Client: The target is the chemotaxis protein CheX from Brachyspira.

Target sequence: MFDLDVVNAFSKGTVVILKSYFNSNVGKGSIKIHRNANHVGGVIVFIGINGDLSGRLMFNMSKATAFKLASALNMESITVIDDMFISTIKEFVNMVAGSAINELSTKHIDLDMTPPAILMSDQLSMLERENDQILSICYKTELGEIFMNLIIFNQTPS

Starting binder: MSIREIKELAEKLFKALGVSADFDFSDENGDSVDIEVEVDFDDDEQVEDSIRILIKVLEELFS

The two are predicted to dock like this:
Amino acid sequence: MFDLDVVNAFSKGTVVILKSYFNSNVGKGSIKIHRNANHVGGVIVFIGINGDLSGRLMFNMSKATAFKLASALNMESITVIDDMFISTIKEFVNMVAGSAINELSTKHIDLDMTPPAILMSDQLSMLERENDQILSICYKTELGEIFMNLIIFNQTPS
Amino acid sequence: MSIREIKELAEKLFKALGVSADFDFSDENGDSVDIEVEVDFDDDEQVEDSIRILIKVLEELFS
Repeated sequence: MFDLDVVNAFSKGTVVILKSYFNSNVGKGSIKIHRNANHVGGVIVFIGINGDLSGRLMFNMSKATAFKLASALNMESITVIDDMFISTIKEFVNMVAGSAINELSTKHIDLDMTPPAILMSDQLSMLERENDQILSICYKTELGEIFMNLIIFNQTPS
Repeated sequence: MSIREIKELAEKLFKALGVSADFDFSDENGDSVDIEVEVDFDDDEQVEDSIRILIKVLEELFS
């Protein structure tokens, strides 16, 4: 089940990183709870979350938005999918997760993350386990819409 | 609480918060609930309070 401090740390971490490192403000957006995050396309980047809880953090955006994201951090036009593009998109999720994990550590919630993975497709369907709840946040940014999906796995008592 | 009662309570809470919410209770057994709220990320308190309500609703539905 979702913890308020955990969700808030990732949500605010995304806003802070976009503003501080990607020179992009976030205004309006939406927050959704659902069971099946099915329709993804463009660029997907994700990490595993482990420690006091287990889960997955996933960002999804169009290729156009991803190019803008990469260009913003590098302060130059990135127009091809190359090592710099991939590294920037991976660094984005590392920055967000690092911000959230640091915040949660001050609240005595100790988490770790896996290395990020990136997928790119025009059409991709993601299937989650039926019992897992998905919290999705759509950030309407100057770079385009960025979707954050947070999944907390049901924990087995030790 | 019934799913209808949970929805009515959530609607009251989001209305009091000034947040637009959309609920989809489409399963006839009430097992499928999608909740989406519109927020202003310039208002940290509104965002945090919206998340708090959503988590509470989820806890009532699936606890």

Consultant: All structures and binding effects here are computed rather than measured, and may be mistaken.

Client: What if the binder gets D to F at position 34, I to L at 35, D to H at 40 and E to Q at 48?

Consultant: D34 rests against target K32, I35 forms a backbone hydrogen bond with target I33, D40 grazes target G27 and K28, and E48 meets target N8. This design is predicted to be very harmful. F34 moves to target R35, and L35 lacks the backbone bond, suggesting disrupted pairing between binder and target strands.

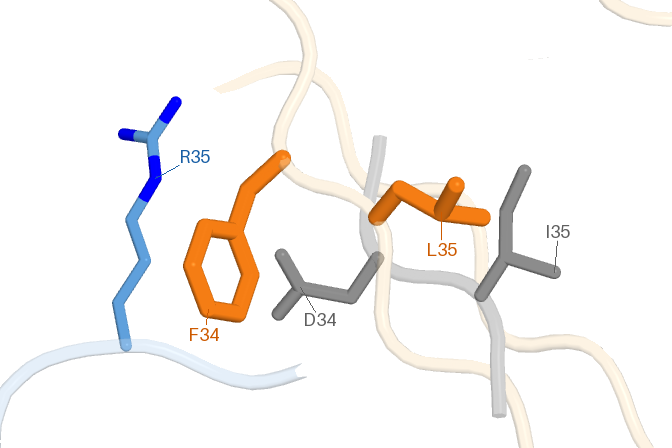
D34F and I35L near target R35, with the old binder laid onto the new pose, old side chains gray, new ones orange and target residues blue. Here and below, any dashes link polar atoms that lie close in one sampled model; a bond that most other predictions lack is treated as absent in the text.

Client: How about K to A at position 15, A to V at 21 and V to I at 33?

Consultant: Only V33 reaches the target, brushing its I33. The prediction is helpful, making this the best design so far. The new isoleucine also brushes target H34, while the others stay out of contact, so the interface hardly explains the gain.

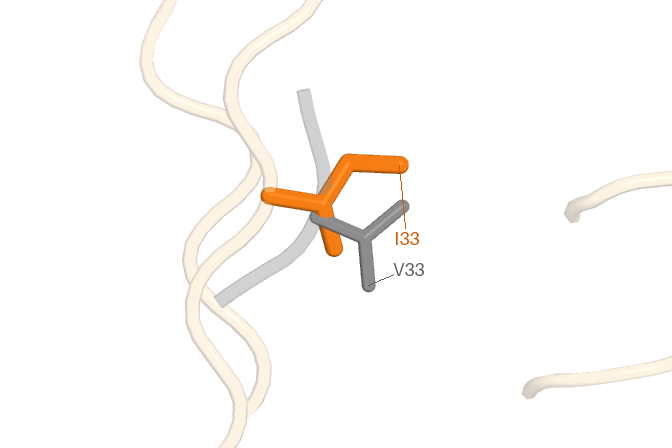
V33I, with no target residue close enough to draw.

Client: On that design, what about F to G at position 41 and L to M at 54?

Consultant: F41 sits in a loop, nestled against target V15, V26, K28, G29, I137 and Y139, with a backbone bond to G27. Helical L54 touches target I31 and I33. The pair is predicted to be very harmful. M54 keeps its contacts and adds target K32, but G41 keeps only the backbone bond. Emptying that largely hydrophobic pocket is the likely cost.

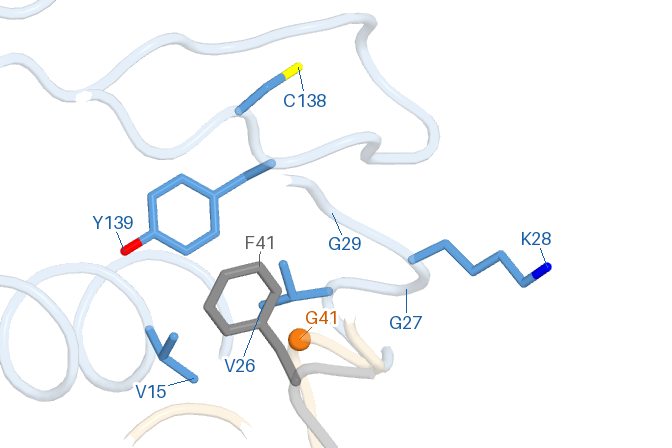
F41G among target V15, V26, G27 and Y139.

Client: And D to M at position 34 with F to P at 41?

Consultant: D34 forms a salt bridge with target K32, and F41 fills the pocket. The predicted harm is large, and no reliable complex emerges. Methionine cancels the charge, while proline lacks both the aromatic ring and a backbone hydrogen to donate.

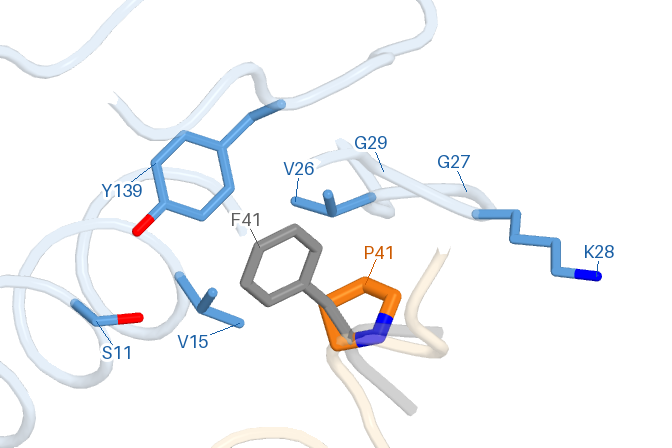
F41P near target V15, V26, G27 and Y139.

Client: What about D to E at position 34 and L to G at 54?

Consultant: D34 pairs with target K32, and L54 covers target I31 and I33. These swaps come out as harmful in the prediction. E34 preserves the salt bridge, but G54 scarcely reaches the target. Glycine probably leaves a cavity and loosens the helix.

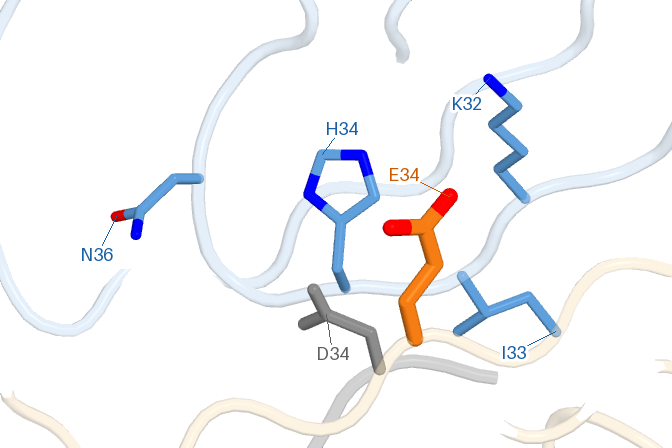
D34E beside target K32, I33 and H34.

Client: Suppose we make E to Q at position 38 and F to L at 62?

Consultant: E38 skims target G29 and S30, and F62 leans on target R35. Together the swaps are predicted to be helpful, and both enter the best design so far. Q38 skims the same residues, and L62 lightly touches target M1, R35 and Q133. Such faint contacts leave the gain unexplained.

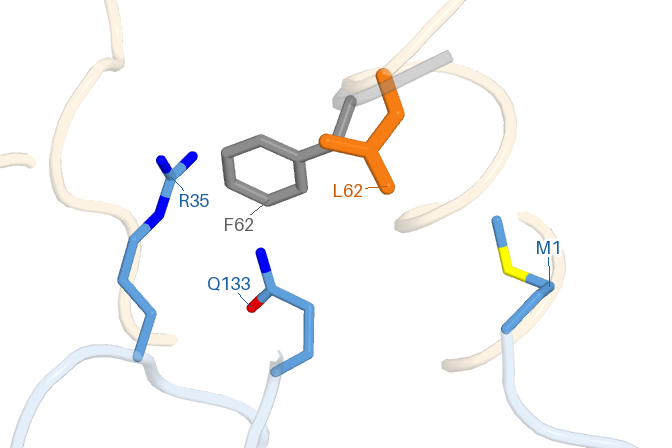
F62L near target M1, R35 and Q133.

Client: How do E to T at position 36, L to F at 54 and L to P at 58 fare?

Consultant: E36 hydrogen-bonds to target S30 and lies against K32. L54 touches target I31, and L58 meets target M1, F2, I33 and Q133. The design is predicted to be very harmful, with no dependable pose. Proline may break the helix, and phenylalanine may crowd the interface.

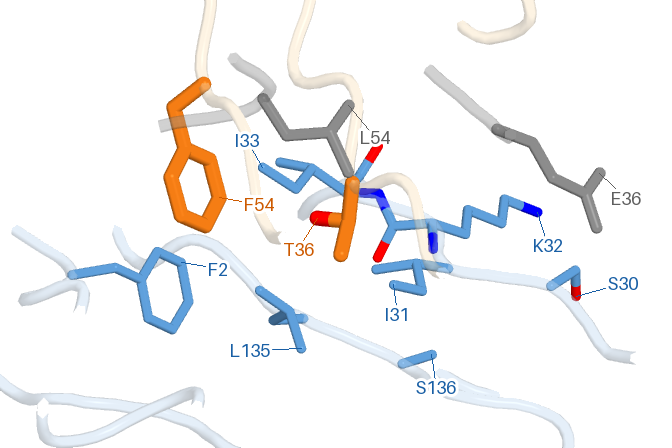
L54F and E36T laid onto the earlier pose, near target S30, I31, K32 and I33.

Client: What of I to L at position 33, E to I at 48, L to P at 58 and E to M at 59?

Consultant: Binder I33 grazes target I33, H34 and R35. E48 meets target N8, while L58 and E59 both touch target M1. Predictions mark this as very harmful, and the binder's placement becomes uncertain. The helical proline is again a suspect, though it never appears alone.

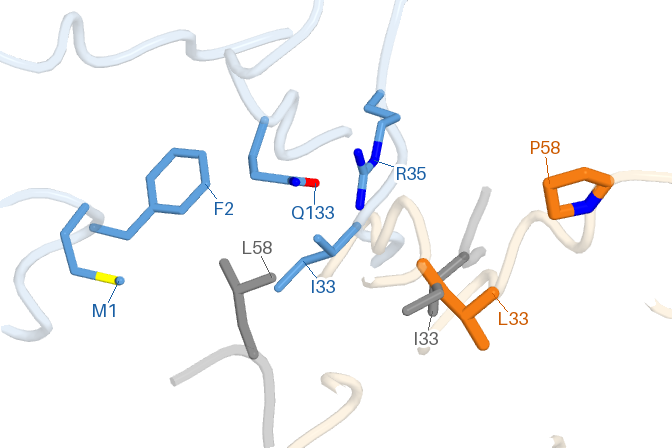
L58P and I33L laid onto the earlier pose, near target M1, F2 and I33.

Client: And L to E at position 13, I to L at 33 and Q to E at 38?

Consultant: L13 has no steady target contact, and the other two touch only lightly. This set is predicted to be harmless but no improvement, so it isn't kept. L33 and E38 still just skim the target, which may explain the tolerance.

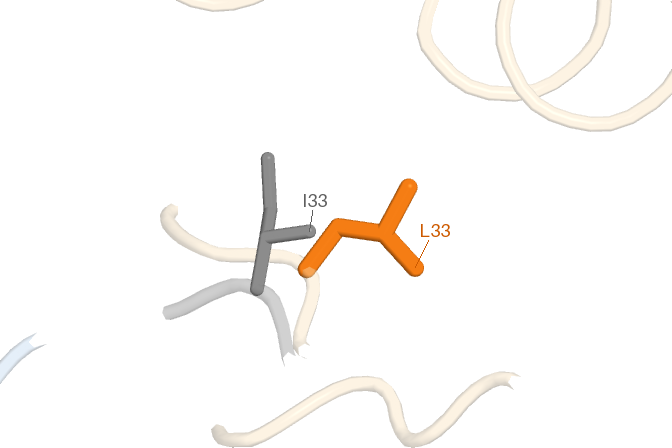
I33L, with no target residue near enough to show.

Client: What about I to L at position 35, V to N at 39, F to H at 41 and L to D at 62?

Consultant: I35 and V39 make backbone bonds to target I33 and G29, and V39 also touches target I31. F41 occupies the pocket, and L62 grazes target R35. A very harmful effect is predicted, without a trustworthy pose. Polar groups at 39 and 41 probably suit their greasy surroundings poorly.

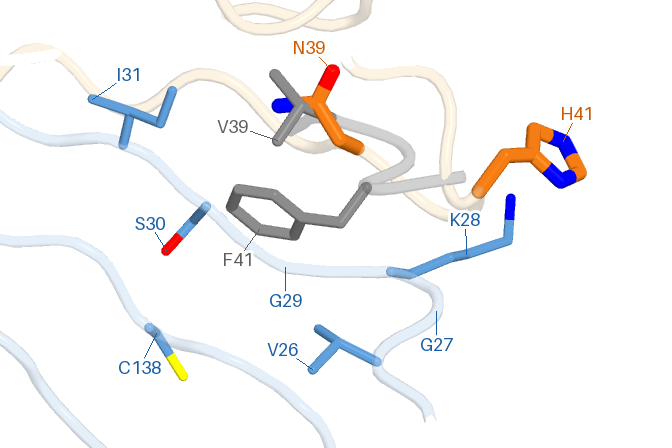
F41H and V39N laid onto the earlier pose, near target V26, G29 and I31.

Client: How about S to E at position 26, G to L at 30, S to N at 32 and D to E at 44?

Consultant: None has a steady target contact. The combination is predicted to be helpful, and all four join the best design so far. L30 now brushes target R35, and N32 brushes target N36. The binder's loop may settle better, but these slight contacts don't establish a cause.

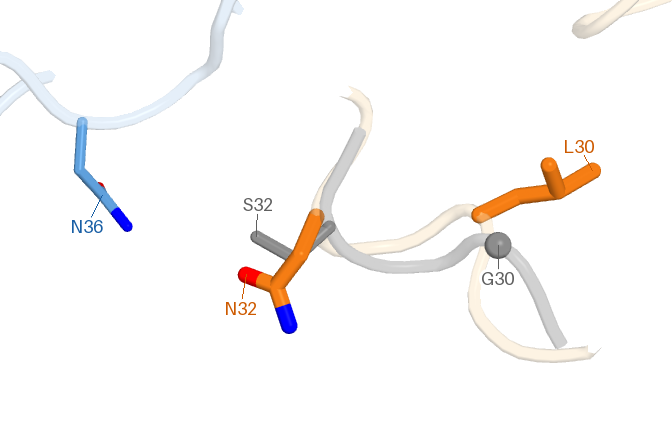
G30L and S32N near target N36.

Client: From there, what about E to W at position 36, F to K at 41 and D to I at 42?

Consultant: E36 bonds to target S30, F41 fills the pocket, and D42 skims target V26 and G27. This is predicted to be very harmful, yielding no credible complex. Lysine would bring a charge into the hydrophobic pocket, a likely penalty.

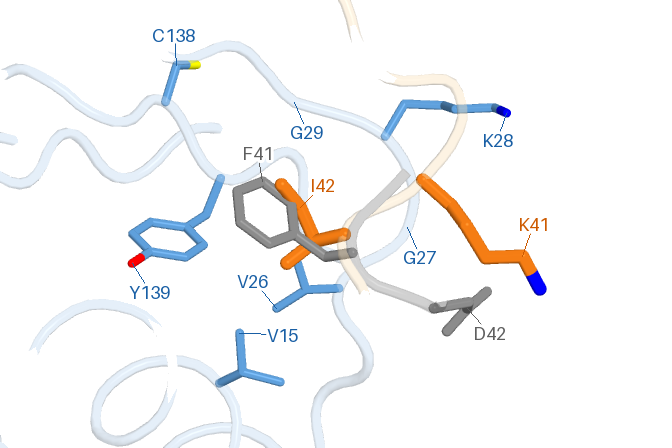
F41K and D42I laid onto the earlier pose, near target V15, V26 and Y139.

Client: And E to F at position 36, V to R at 47 and R to I at 52?

Consultant: E36 lies across target S30 and K32, V47 grazes target S11 and I31, and R52 rests on target L4. Here the prediction is very harmful, with the pose unresolved. Phenylalanine can't keep the side-chain hydrogen bond, and arginine may be too large and charged for position 47.

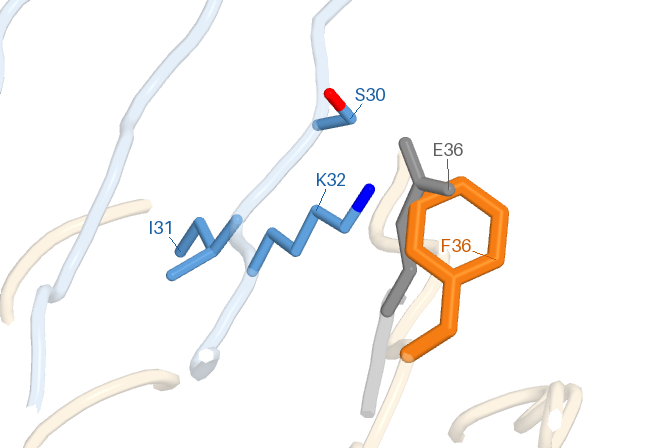
E36F laid onto the earlier pose, beside target S30, I31 and K32.

Client: What about I to V at position 33 and R to K at 52?

Consultant: Binder I33 brushes target I33, H34, R35 and Q133, and R52 meets target L4. The swaps are predicted to be harmful. K52 still meets L4, and binder E48 gains a salt bridge to target K12, but V33 no longer reaches Q133. The shorter side chain may fill its space less well.

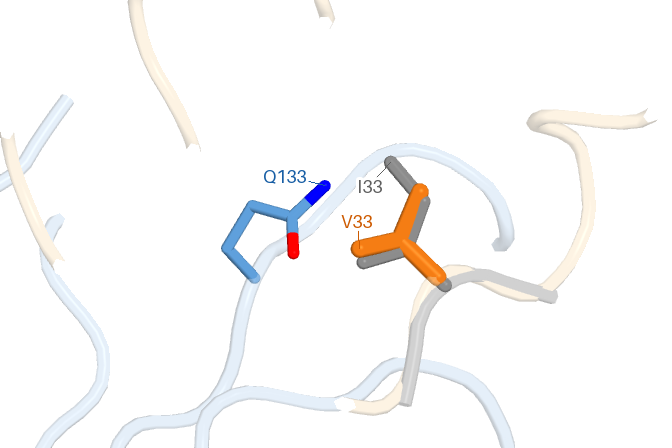
I33V near target Q133.

Client: Suppose we make K to R at position 12, L to Q at 13, A to E at 16 and R to E at 52?

Consultant: Of these, only R52 has a steady target contact, with L4. The set is predicted to be harmless, leaving the best design so far unchanged. E52 still lies on L4, and the bridge from binder E48 to target K12 appears again. That leucine contact probably relies on the side chain's carbon stem more than its charge.

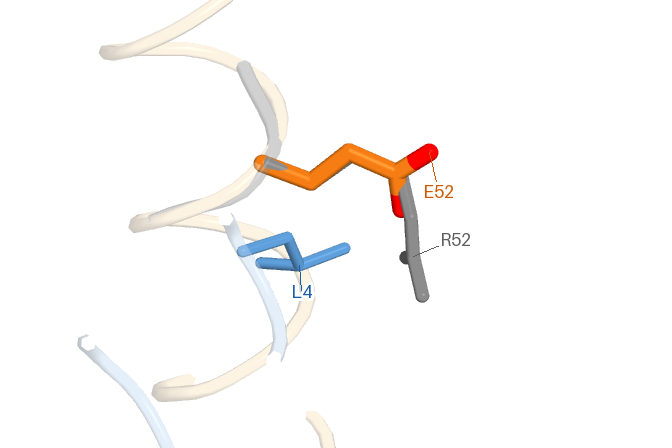
R52E beside target L4.

Client: How about E to R at position 36, R to Y at 52 and I to V at 55?

Consultant: E36 bonds to target S30 beside K32, R52 touches target L4, and I55 touches target F2 and L4. This one is predicted to be harmful, despite added backbone bonds to target R35 and N36. Y52 and V55 keep their partners, but R36 loses the hydrogen bond and brings positive charge near K32, probably causing repulsion.

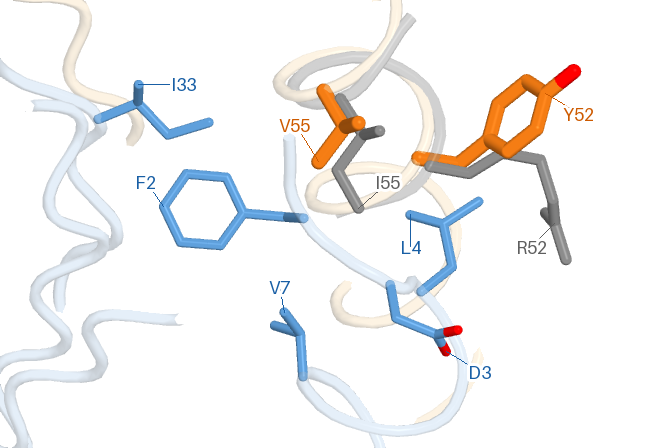
I55V and R52Y near target F2, L4 and V7.

Client: And E to A at position 8, I to V at 33 and Q to D at 38?

Consultant: E8 has no steady target contact, binder I33 grazes the target's Q133 and I33 to R35, and Q38 skims target G29 and S30. The predicted effect is harmful. D38 skims the same pair, while V33 again misses Q133. That repetition suggests valine is too short, without proving it.

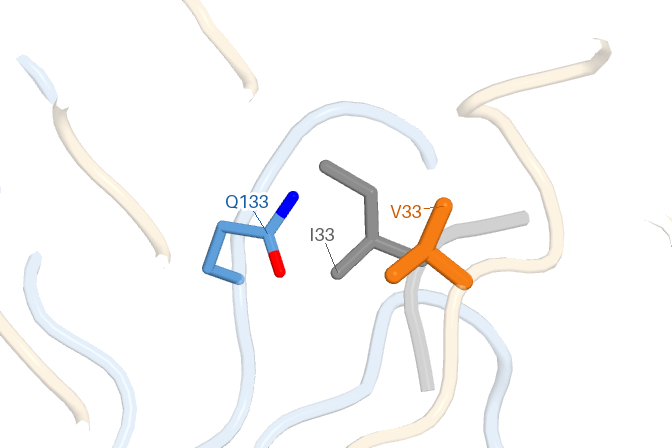
I33V beside target Q133.

Client: What about E to R at position 36, V to S at 39, D to N at 40 and L to Y at 54?

Consultant: E36 bonds to target S30, V39 and L54 flank target I31, and D40 forms a salt bridge with target K28. The design is predicted to be very harmful, and no clear pose survives. It removes two acids near target lysines and puts hydroxyls beside I31, any of which could contribute.

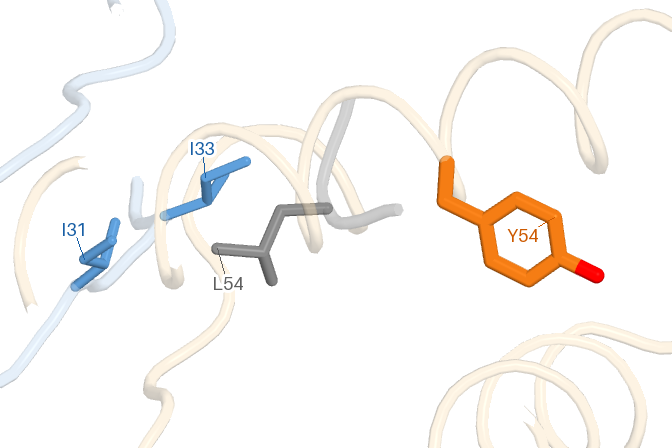
L54Y laid onto the earlier pose, near target I31 and I33.

Client: And E to L at position 36, D to W at 42, I to M at 51 and L to F at 54?

Consultant: E36 bonds to target S30, D42 skims target V26 and G27, I51 meets target L4, V7 and I31, and L54 also touches I31. Predictions rate it very harmful, with no reliable placement. The lost hydrogen bond and crowding around I31 are both plausible causes.

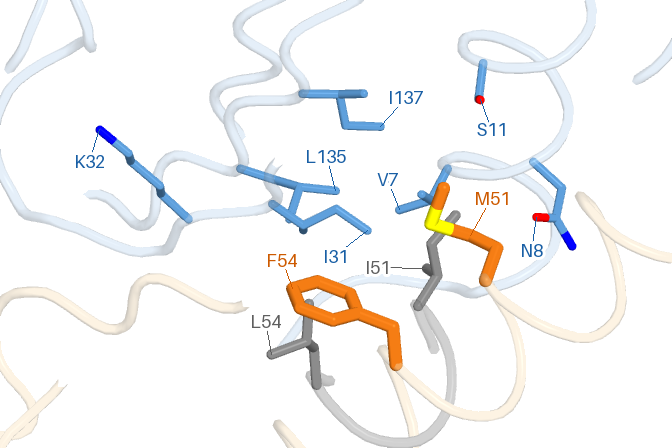
I51M and L54F near target V7, I31 and I137.

Client: Which design is best overall?

Consultant: The one combining the swaps kept at 15, 21 and 33, at 38 and 62, and at 26, 30, 32 and 44. It is predicted to be far better than the start, with a confidently modelled interface.

Final binder: MSIREIKELAEKLFAALGVSVDFDFEDENLDNIDIEVQVDFDDEEQVEDSIRILIKVLEELLS

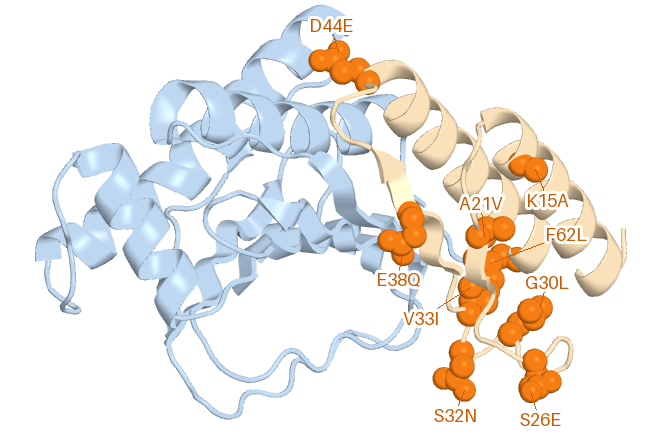
The final complex, with the target pale blue, the binder pale orange and side chains that differ from the start as orange spheres.

Client: What does this target want from a binder?

Consultant: The predictions favor a strand whose I35, V37 and V39 pair through their backbones with target I33, I31 and G29, followed by F41 in the pocket by target V15, V26, I137 and Y139. Acids at binder 34, 36 and 40 suit target K32, S30 and K28. The helix needs aliphatic side chains at 51, 54, 55 and 58 against target F2, L4, V7, I31 and I33.

Since swaps came in groups, individual blame is uncertain, but the predictions discourage replacing F41 or E36, resizing L54, placing proline at 58, making 39 polar or shortening 33 to valine. They favor leaving that core intact and refining its edges.